# Mutating a minibinder against ribosomal protein bS6

The target was the bacterial small ribosomal subunit protein bS6.

Target sequence: MRRYETILIAHVDLSEDELSKLIARYEAIVTVQKGILVKVERWGKKKLAYLIRKQARGFYILIDYAGVSAVVNELERNIKIDDKILKFMTVLKAEAVNPAALESEIAEAANKGEKEAPLAAAAEEPATGEDEALPPVPEETDSDAKVEMES

Starting minibinder: QSLKERIRKLPKKIFLALVEGDIKEAIKLLKEFIRLVKEFKKEGDDDDKEAVLYTERNLAGFLSGVEEEGYDEEEFEEFRKAVKELKEIIKQ

Here is the predicted structure of the unmutated complex.
């Protein structure tokens, strides 16, 4: 089996719930096709240097996975018909991977996250008196009018 | 770092250079990718040609989509020529 990365650029207007459902759907495609999901990274919203489908910003997602070509083909087939995806690219990371070695990599990453020493304890000392944590509080909005205009 | 590994690492770099707006870097990396693939096909009996061709085709498909998004600047002319060259390599 081979290891791949698929980079997705999604619409920035997705709610957190919509984004989570989108990611879960693609995760499920990998596992249903008997692939191995290594990780999913949310790179967040980024300004695009050029318009893609008239969008100046996109939400970047990286999916790191392994499988046979059927996994990649089904994943990309679903991406190509998904109106929430502006652009994608899949790259081959490795031509041959040992499933057991890959499962060890996944388990090791989980342990590292759990036993992670607090990097903040070693980080530079920020101004502890900083209370700029809360700029203005959102009040009411004209969400309904805005939603109808954008639809 | 093996020739195969160098080939596999370039598509992500080209992608990121394009979205960050560094067209000159993207062209430089794309030209390097093309050169390395030509060397791989010419010099080696490829034990896994399909994996290299997959990488070529995937990158070419992505770059064609960027080309279609309406880059019409002169600096993009070099980019379009390089993408066309990559497509010709894939046909062989």
């Amino acid at each position: 089996m081979r290891r791949y990365e698929t980079i997705l650029i999604a619409h920035v207007d997705l709610s957190e719930d919509e984004l989570s459902k989108l990611i879960a759907r693609y995760e499920a495609i990998v596992t249903v096709q008997k692939g191995i999901l290594v990780k999913v990274e949310r790179w967040g919203k980024k300004k695009l240097a050029y318009l893609i489908r008239k969008q100046a910003r996109g939400f970047y997602i990286l999916i790191d996975y392994a499988g046979v070509s059927a996994v990649v083909n089904e994943l990309e087939r679903n991406i190509k018909i998904d109106d929430k995806i502006l652009k994608f690219m899949t790259v081959l990371k490795a031509e041959a991977v040992n499933p057991a070695a890959l499962e060890s990599e996944i388990a090791e990453a989980a342990n590292k996250g759990e036993k992670e020493a607090p990097l903040a304890a070693a980080a530079e000392e920020p101004a502890t008196g900083e209370d700029e944590a809360l700029p203005p509080v959102p009040e009411e909005t004209d969400s309904d009018a805005k939603v109808e205009m954008e639809s | 770092q093996s020739l195969k590994e160098r080939i596999r690492k370039l598509p992500k770099k080209i992608f990121l250079a394009l979205v960050e707006g560094d067209i000159k870097e993207a062209i430089k990396l794309l030209k390097e990718f093309i050169r390395l693939v030509k060397e791989f096909k010419k010099e080696g009996d490829d034990d896994d040609k399909e994996a290299v061709l997959y990488t070529e085709r995937n990158l070419a498909g992505f770059l064609s989509g960027v080309e279609e998004e309406g880059y019409d600047e002169e600096e993009f002319e070099e980019f379009r020529k390089a993408v066309k060259e990559l497509k010709e390599i894939i046909k062989q």

All structures and effects on binding described here were computed by prediction, and none was measured at the bench.

## Phe15→Val + Ala51→Gln + Gly65→Tyr

The predicted effect of this first candidate was negative. In the starting design, which served as the template, Phe15 of helix 1 lay against the target's Ile7, Ile9, Tyr60 and Met89. On helix 3, Ala51 rested on target Glu95 and Gly65 grazed target Lys87. The candidate could not be placed reliably. Valine may have underfilled the hydrophobic patch, but the three mutations could not be separated.

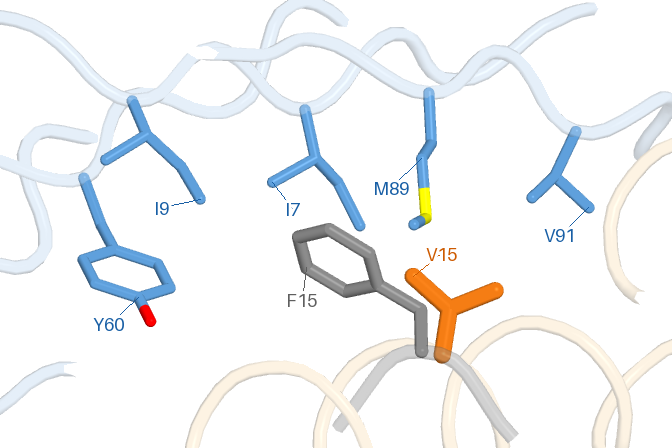
Phe15→Val near target Ile7, Ile9, Tyr60 and Met89, with the old side chain gray, the new one orange and target residues blue. These views use one predicted model apiece and draw its polar contacts as dashes; the description keeps to bonds found in a majority of the models.

## Glu75→Val

This mutation was expected to make little difference. Glu75, on helix 4, had only brushed target Tyr50, and valine made no consistent contact. Binder Phe62 picked up Tyr50, but the template stayed.

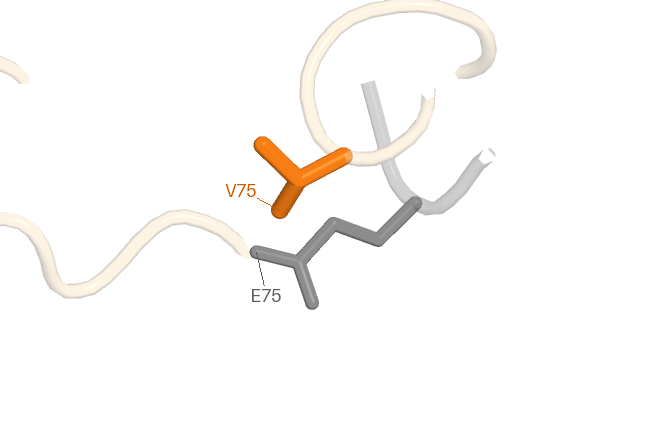
Glu75→Val, with the old binder laid onto the new pose and no target residue close enough to draw.

## Thr55→Asn

The predicted effect of Thr55→Asn was strongly positive. On helix 3, threonine had scarcely reached target Leu92, whereas asparagine packed against Val91 and Leu92 and hydrogen-bonded to the Leu92 backbone. A small amide suits exposed backbone on a strand, and it probably helped seat the helix: binder Tyr54 also reached Leu92, and Ala51 gained a backbone hydrogen bond to target Glu95. Although binder Lys4 and Arg8 lost their salt bridges to Glu95, this candidate became the template.

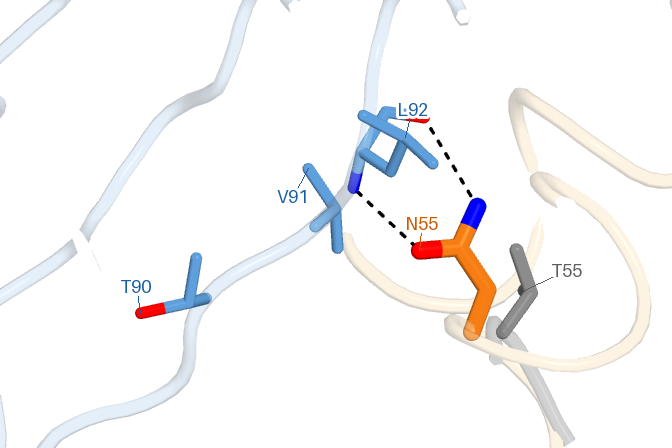
Thr55→Asn beside target Thr90, Val91 and Leu92, with the old binder laid onto the new pose.

## Ala17→Ser + Glu25→Lys + Tyr54→Gln + Val66→Leu

Together these mutations were expected to hurt, and they were dropped. Binder positions 17 and 25 made no lasting contact before or after. Tyr54 had covered target Tyr4, Thr90 and Leu92, all of which glutamine gave up. Loop residue Leu66 added target Leu48 and Lys87 to valine's contact with Tyr50, but the pose shifted and Ala51 left target Glu95. Losing the aromatic ring was a plausible cause, though not an isolated one.

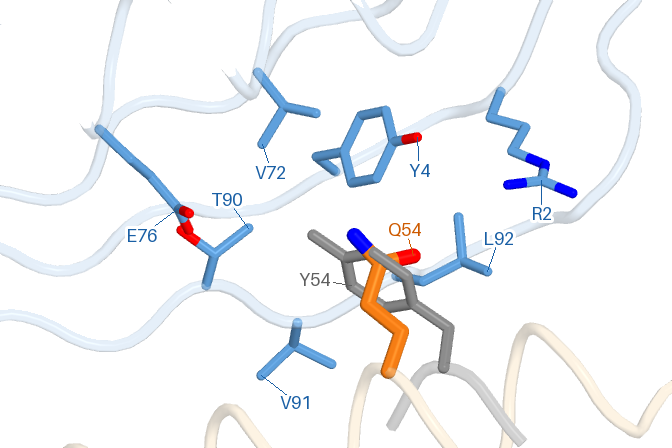
Tyr54→Gln with target Tyr4, Thr90, Val91 and Leu92.

## Phe15→Tyr + Glu50→Arg + Leu59→Ile

Here the predicted effect was strongly negative, so the template was kept. Tyr15 held target Ile7, Ile9 and Met89 but lost Phe88. On helix 3, Glu50 had formed a salt bridge with target Arg2 and a backbone hydrogen bond to Glu95; arginine kept neither. Ile59 leaned more firmly on target Met89, and binder Lys4 and Arg8 regained Glu95. A hydroxyl in a greasy patch or a positive charge facing Arg2 could each have been costly.

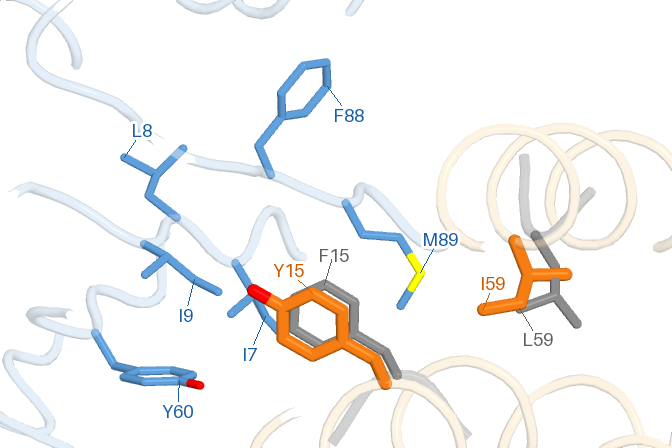
Phe15→Tyr and Leu59→Ile near target Ile7, Ile9, Phe88 and Met89.

## Val19→Met

Val19→Met was expected to help, and it entered the template. On helix 1, valine had packed against target Ile9 and Tyr60. Methionine kept Ile9 and the backbone hydrogen bond to Ala49, exchanging Tyr60 for Tyr50 and Lys87. Its longer, flexible, nonpolar chain seemed able to span the gap between the target's sheet and loop. Binder Glu20 also gained a salt bridge to target Lys46, and binder Glu69 a hydrogen bond to Tyr50.

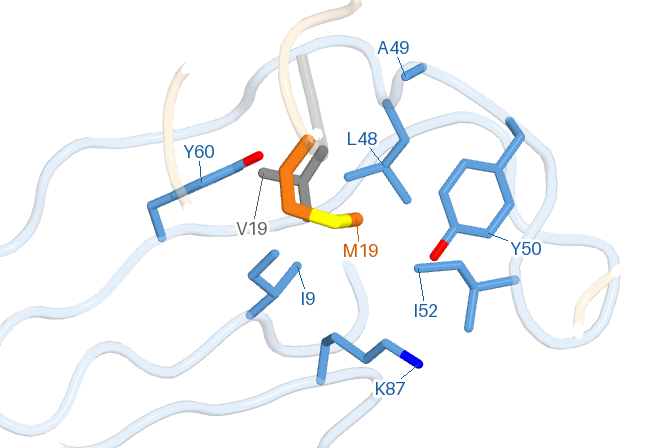
Val19→Met among target Ile9, Ala49, Tyr50, Tyr60 and Lys87.

## Val66→Phe

This loop mutation had a negative predicted effect and was not kept. Like valine, phenylalanine packed against target Tyr50. Binder Glu67 and Tyr71 gained contacts with that target loop, but Met19 and Glu69 lost their packing and hydrogen bond, respectively, with Tyr50, and the Glu20 bridge to target Lys46 broke. The larger ring may have crowded out more useful interactions.

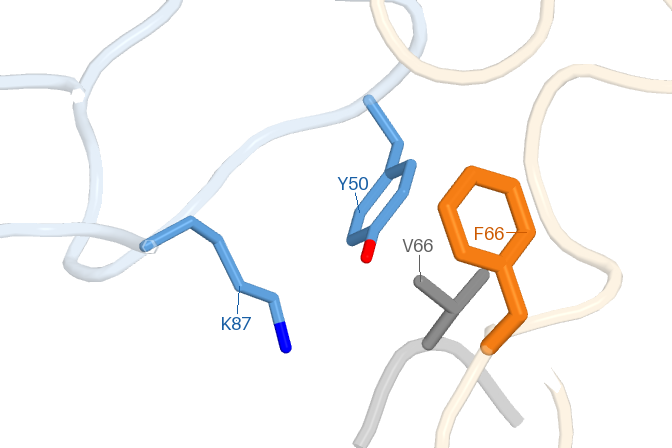
Val66→Phe beside target Tyr50 and Lys87.

## Met19→Glu

Glutamate at position 19 was expected to hurt badly, and methionine stayed. The new residue touched only target Tyr60, giving up Ile9, Tyr50, Lys87 and the backbone bond to Ala49. Since glutamate is similar to methionine in length, the likely problem was a charge in a site that had accommodated two nonpolar residues.

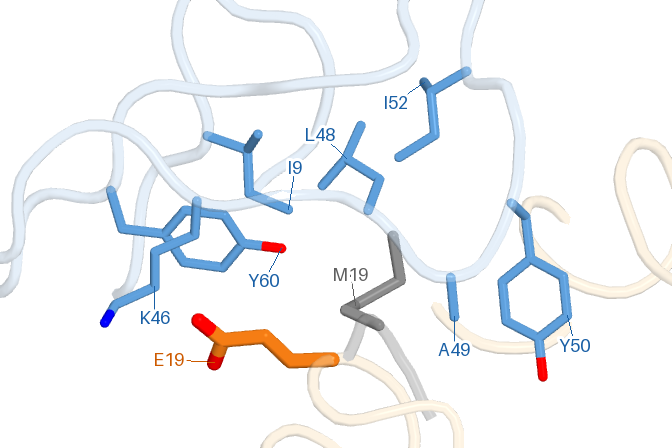
Met19→Glu near target Ile9, Ala49, Tyr50 and Tyr60.

## Phe15→His

The predicted effect of Phe15→His was also strongly negative, leaving the template unchanged. Histidine kept target Ile7 and Met89 and reached Tyr60, but lost Ile9 and Phe88. Binder Glu69 also let go of target Tyr50 and Lys87. This single mutation suggested that a smaller, polar ring could not replace phenylalanine on so hydrophobic a surface.

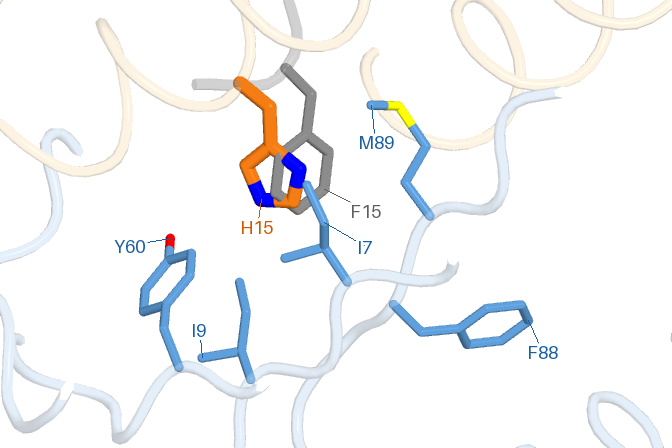
Phe15→His with target Ile7, Ile9, Tyr60, Phe88 and Met89.

## Arg8→His + Phe15→Glu + Tyr54→Phe + Leu59→Gln

This candidate was expected to hurt severely and was discarded. No dependable pose emerged to compare with the template, where Arg8 skimmed target Leu92 and Lys93, Tyr54 lay on Tyr4 and Leu92, and Leu59 brushed Met89. A charge replacing Phe15 was the obvious suspect given the histidine result, but the other mutations could have contributed.

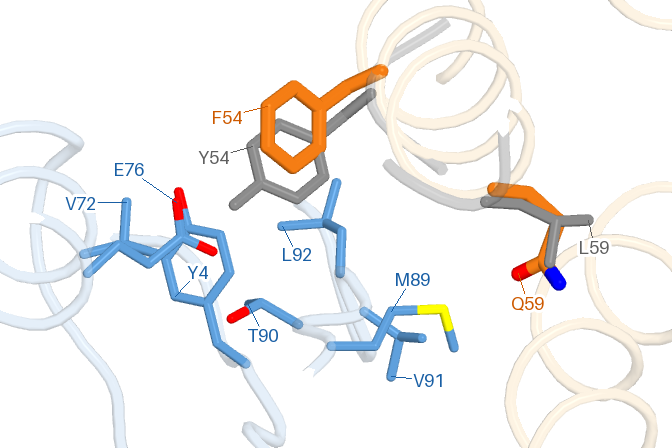
Tyr54→Phe and Leu59→Gln near target Tyr4, Met89 and Leu92, with the variant laid onto the earlier design's pose.

## Asn55→Trp

With Asn55→Trp the predicted effect was negative, so asparagine remained. Tryptophan still packed on target Leu92 and hydrogen-bonded to its backbone, but lost Val91. Binder Tyr54 picked up Val91, while Ala51 slipped off Leu92. The hydrogen bond alone was apparently insufficient, and a compact side chain probably let the helix sit better.

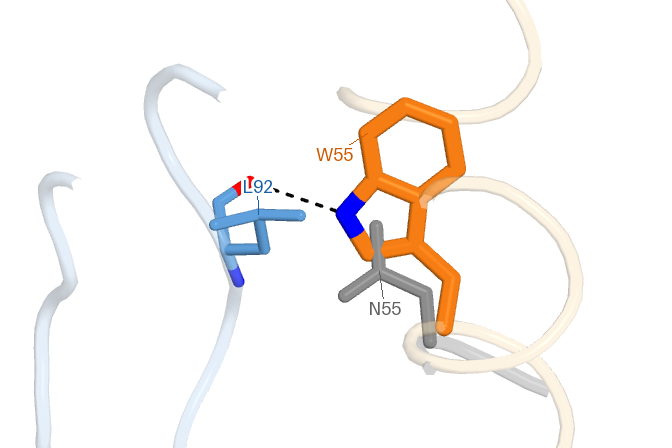
Asn55→Trp against target Leu92, with the old binder laid onto the new pose.

## Pro11→Ala + Ala51→Thr + Gly65→Glu

These mutations were expected to help, and all passed into the template. Thr51 kept alanine's contacts with target Leu92 and Glu95 and added a hydrogen bond to Glu95. Glu65 formed a salt bridge with target Lys87, which glycine had hardly touched. Ala11, like proline, only skirted target Met89 and Val91, although removing proline may have regularized helix 1. Binder Arg8 and Lys12 now reached target Val91, and Arg8 paired with target Glu5. No mutation could be credited individually.

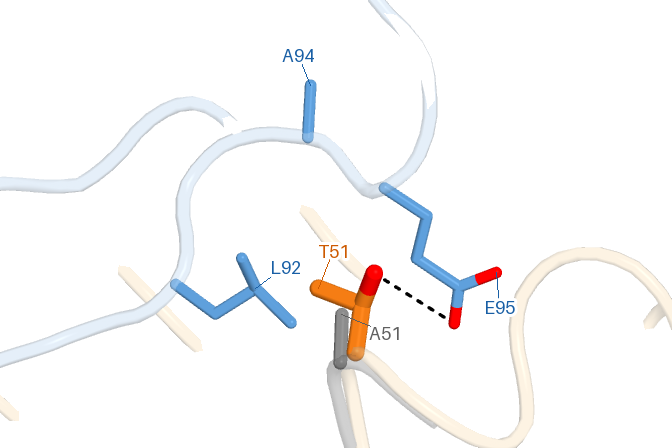
Ala51→Thr beside target Leu92, Ala94 and Glu95, with the old binder laid onto the new pose.

## Glu50→Asp

The predicted effect was about neutral, and the template stood. The shorter aspartate lost the salt bridge to target Arg2 and the packing and backbone bond with Glu95, while staying near Glu95's like charge. Those interactions therefore seemed dispensable.

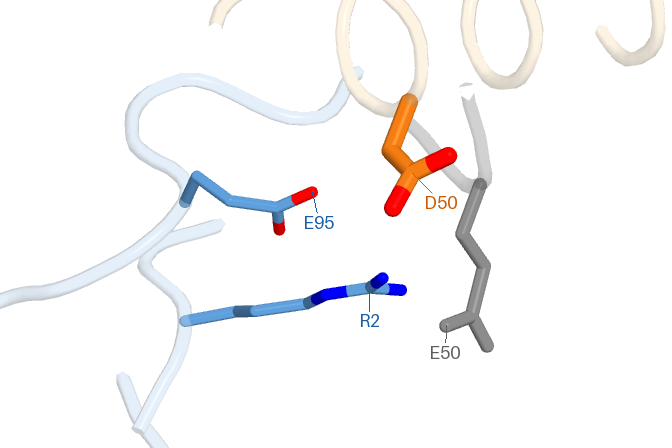
Glu50→Asp with target Arg2 and Glu95.

## Asn58→Gln

Asn58→Gln was expected neither to help nor to hurt, and was not adopted. This helix 3 residue exchanged a hydrogen bond to the backbone of target Thr90 for packing against the same residue, apparently an even trade.

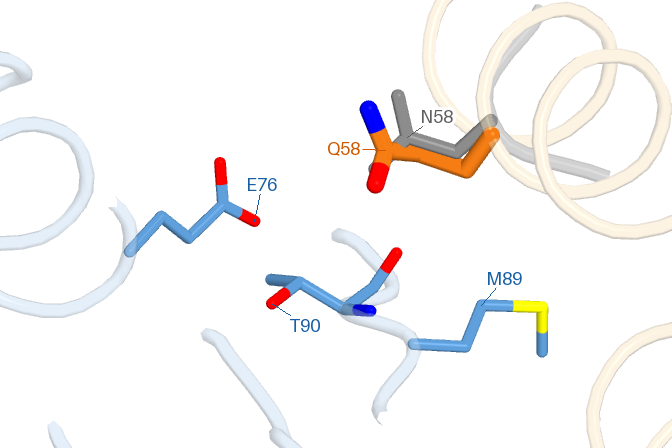
Asn58→Gln near target Glu76, Met89 and Thr90.

## Ile23→Met + Glu50→Asp + Asn58→Gln + Glu67→Pro

This combination had a positive predicted effect and became the template. Asp50 and Gln58 behaved as they had singly, and position 23 on helix 2 made no steady contact with either side chain. Pro67 packed against target Tyr50, which glutamate had not engaged, while binder Glu69 lost its bonds to target Tyr50 and Lys87. Proline can stiffen a loop and sits well against aromatic rings, making it a plausible contributor, but it was never tried alone.

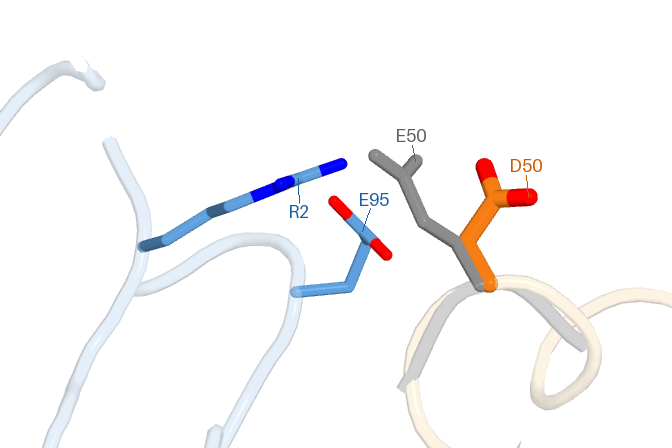
Glu50→Asp in this combination, with target Arg2 and Glu95.

## Arg8→Ala

Little change was predicted for Arg8→Ala, and arginine was retained. Alanine lost the salt bridge to target Glu5 and only grazed Val91 and Lys93, where arginine had packed. Binder Leu16 gained target Ile7, so either small adjustments compensated or the bridge was worth little.

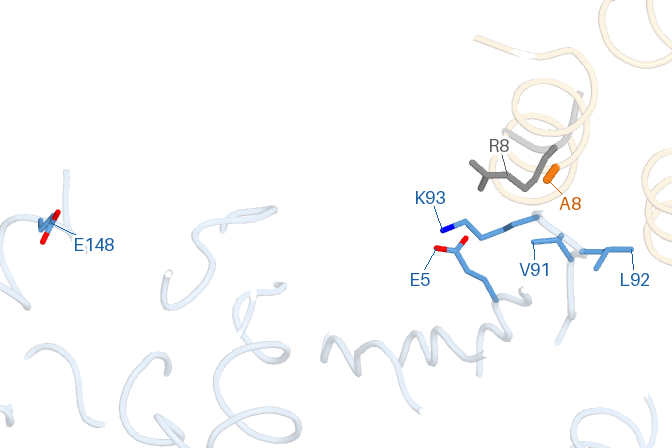
Arg8→Ala near target Glu5, Val91, Leu92 and Lys93.

## Gln1→His + Glu5→Tyr + Leu18→Trp + Glu69→Trp

This set was expected to hurt and was not carried forward. Binder positions 1 and 5 had no steady contacts before or after. Trp18, on helix 1, merely brushed target Ala49 and Tyr50, much as leucine had brushed Ala49, and Trp69 lost glutamate's slight contact with Tyr50. Binder Tyr71 came away from both target residues, perhaps displaced by the added bulk.

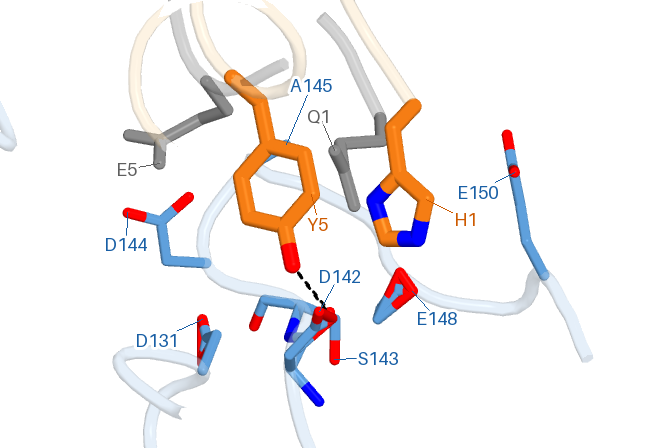
Glu5→Tyr and Gln1→His on the binder, with target Asp142, Asp144 and Glu148.

## The final design

The best design overall was the template that came from Ile23→Met + Glu50→Asp + Asn58→Gln + Glu67→Pro. It also carried Thr55→Asn, Val19→Met and Pro11→Ala + Ala51→Thr + Gly65→Glu. It was predicted to be far better than the start, with a confidently modelled interface.

Final sequence: QSLKERIRKLAKKIFLALMEGDMKEAIKLLKEFIRLVKEFKKEGDDDDKDTVLYNERQLAGFLSEVPEEGYDEEEFEEFRKAVKELKEIIKQ

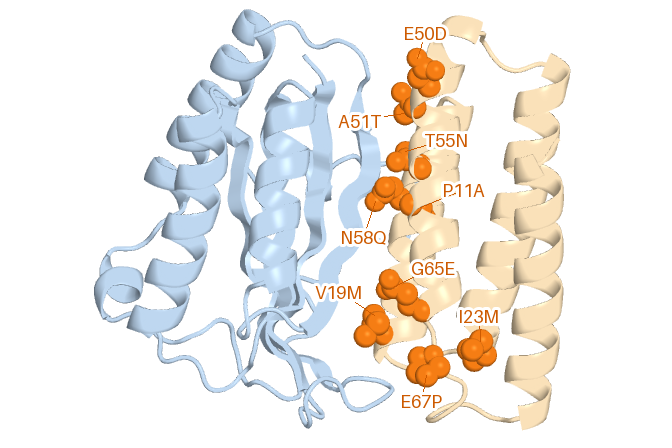
The final complex, with the target pale blue, the binder pale orange and side chains that differ from the start as orange spheres.

## What bS6 wants from a binder

On helix 1, the predictions favored phenylalanine at position 15, over target Ile7, Ile9, Phe88 and Met89, and a long nonpolar residue at 19, reaching Ile9 and Tyr50. On helix 3 they favored a compact amide at 55, bonded to the backbone of target Leu92. With less certainty, because the evidence came from combinations, they supported Tyr54 against target Tyr4, Thr51 by Leu92, Glu65 opposite Lys87 and Pro67 on Tyr50.

They disfavored a polar residue at binder position 15, a negative charge at 19 and bulky aromatics at 55 or 66. Positions 8, 50, 58 and 75 tolerated the single mutations tried, and some salt bridges could be lost without predicted cost, so well-fitted hydrophobic packing appeared to matter more than extra charge pairs.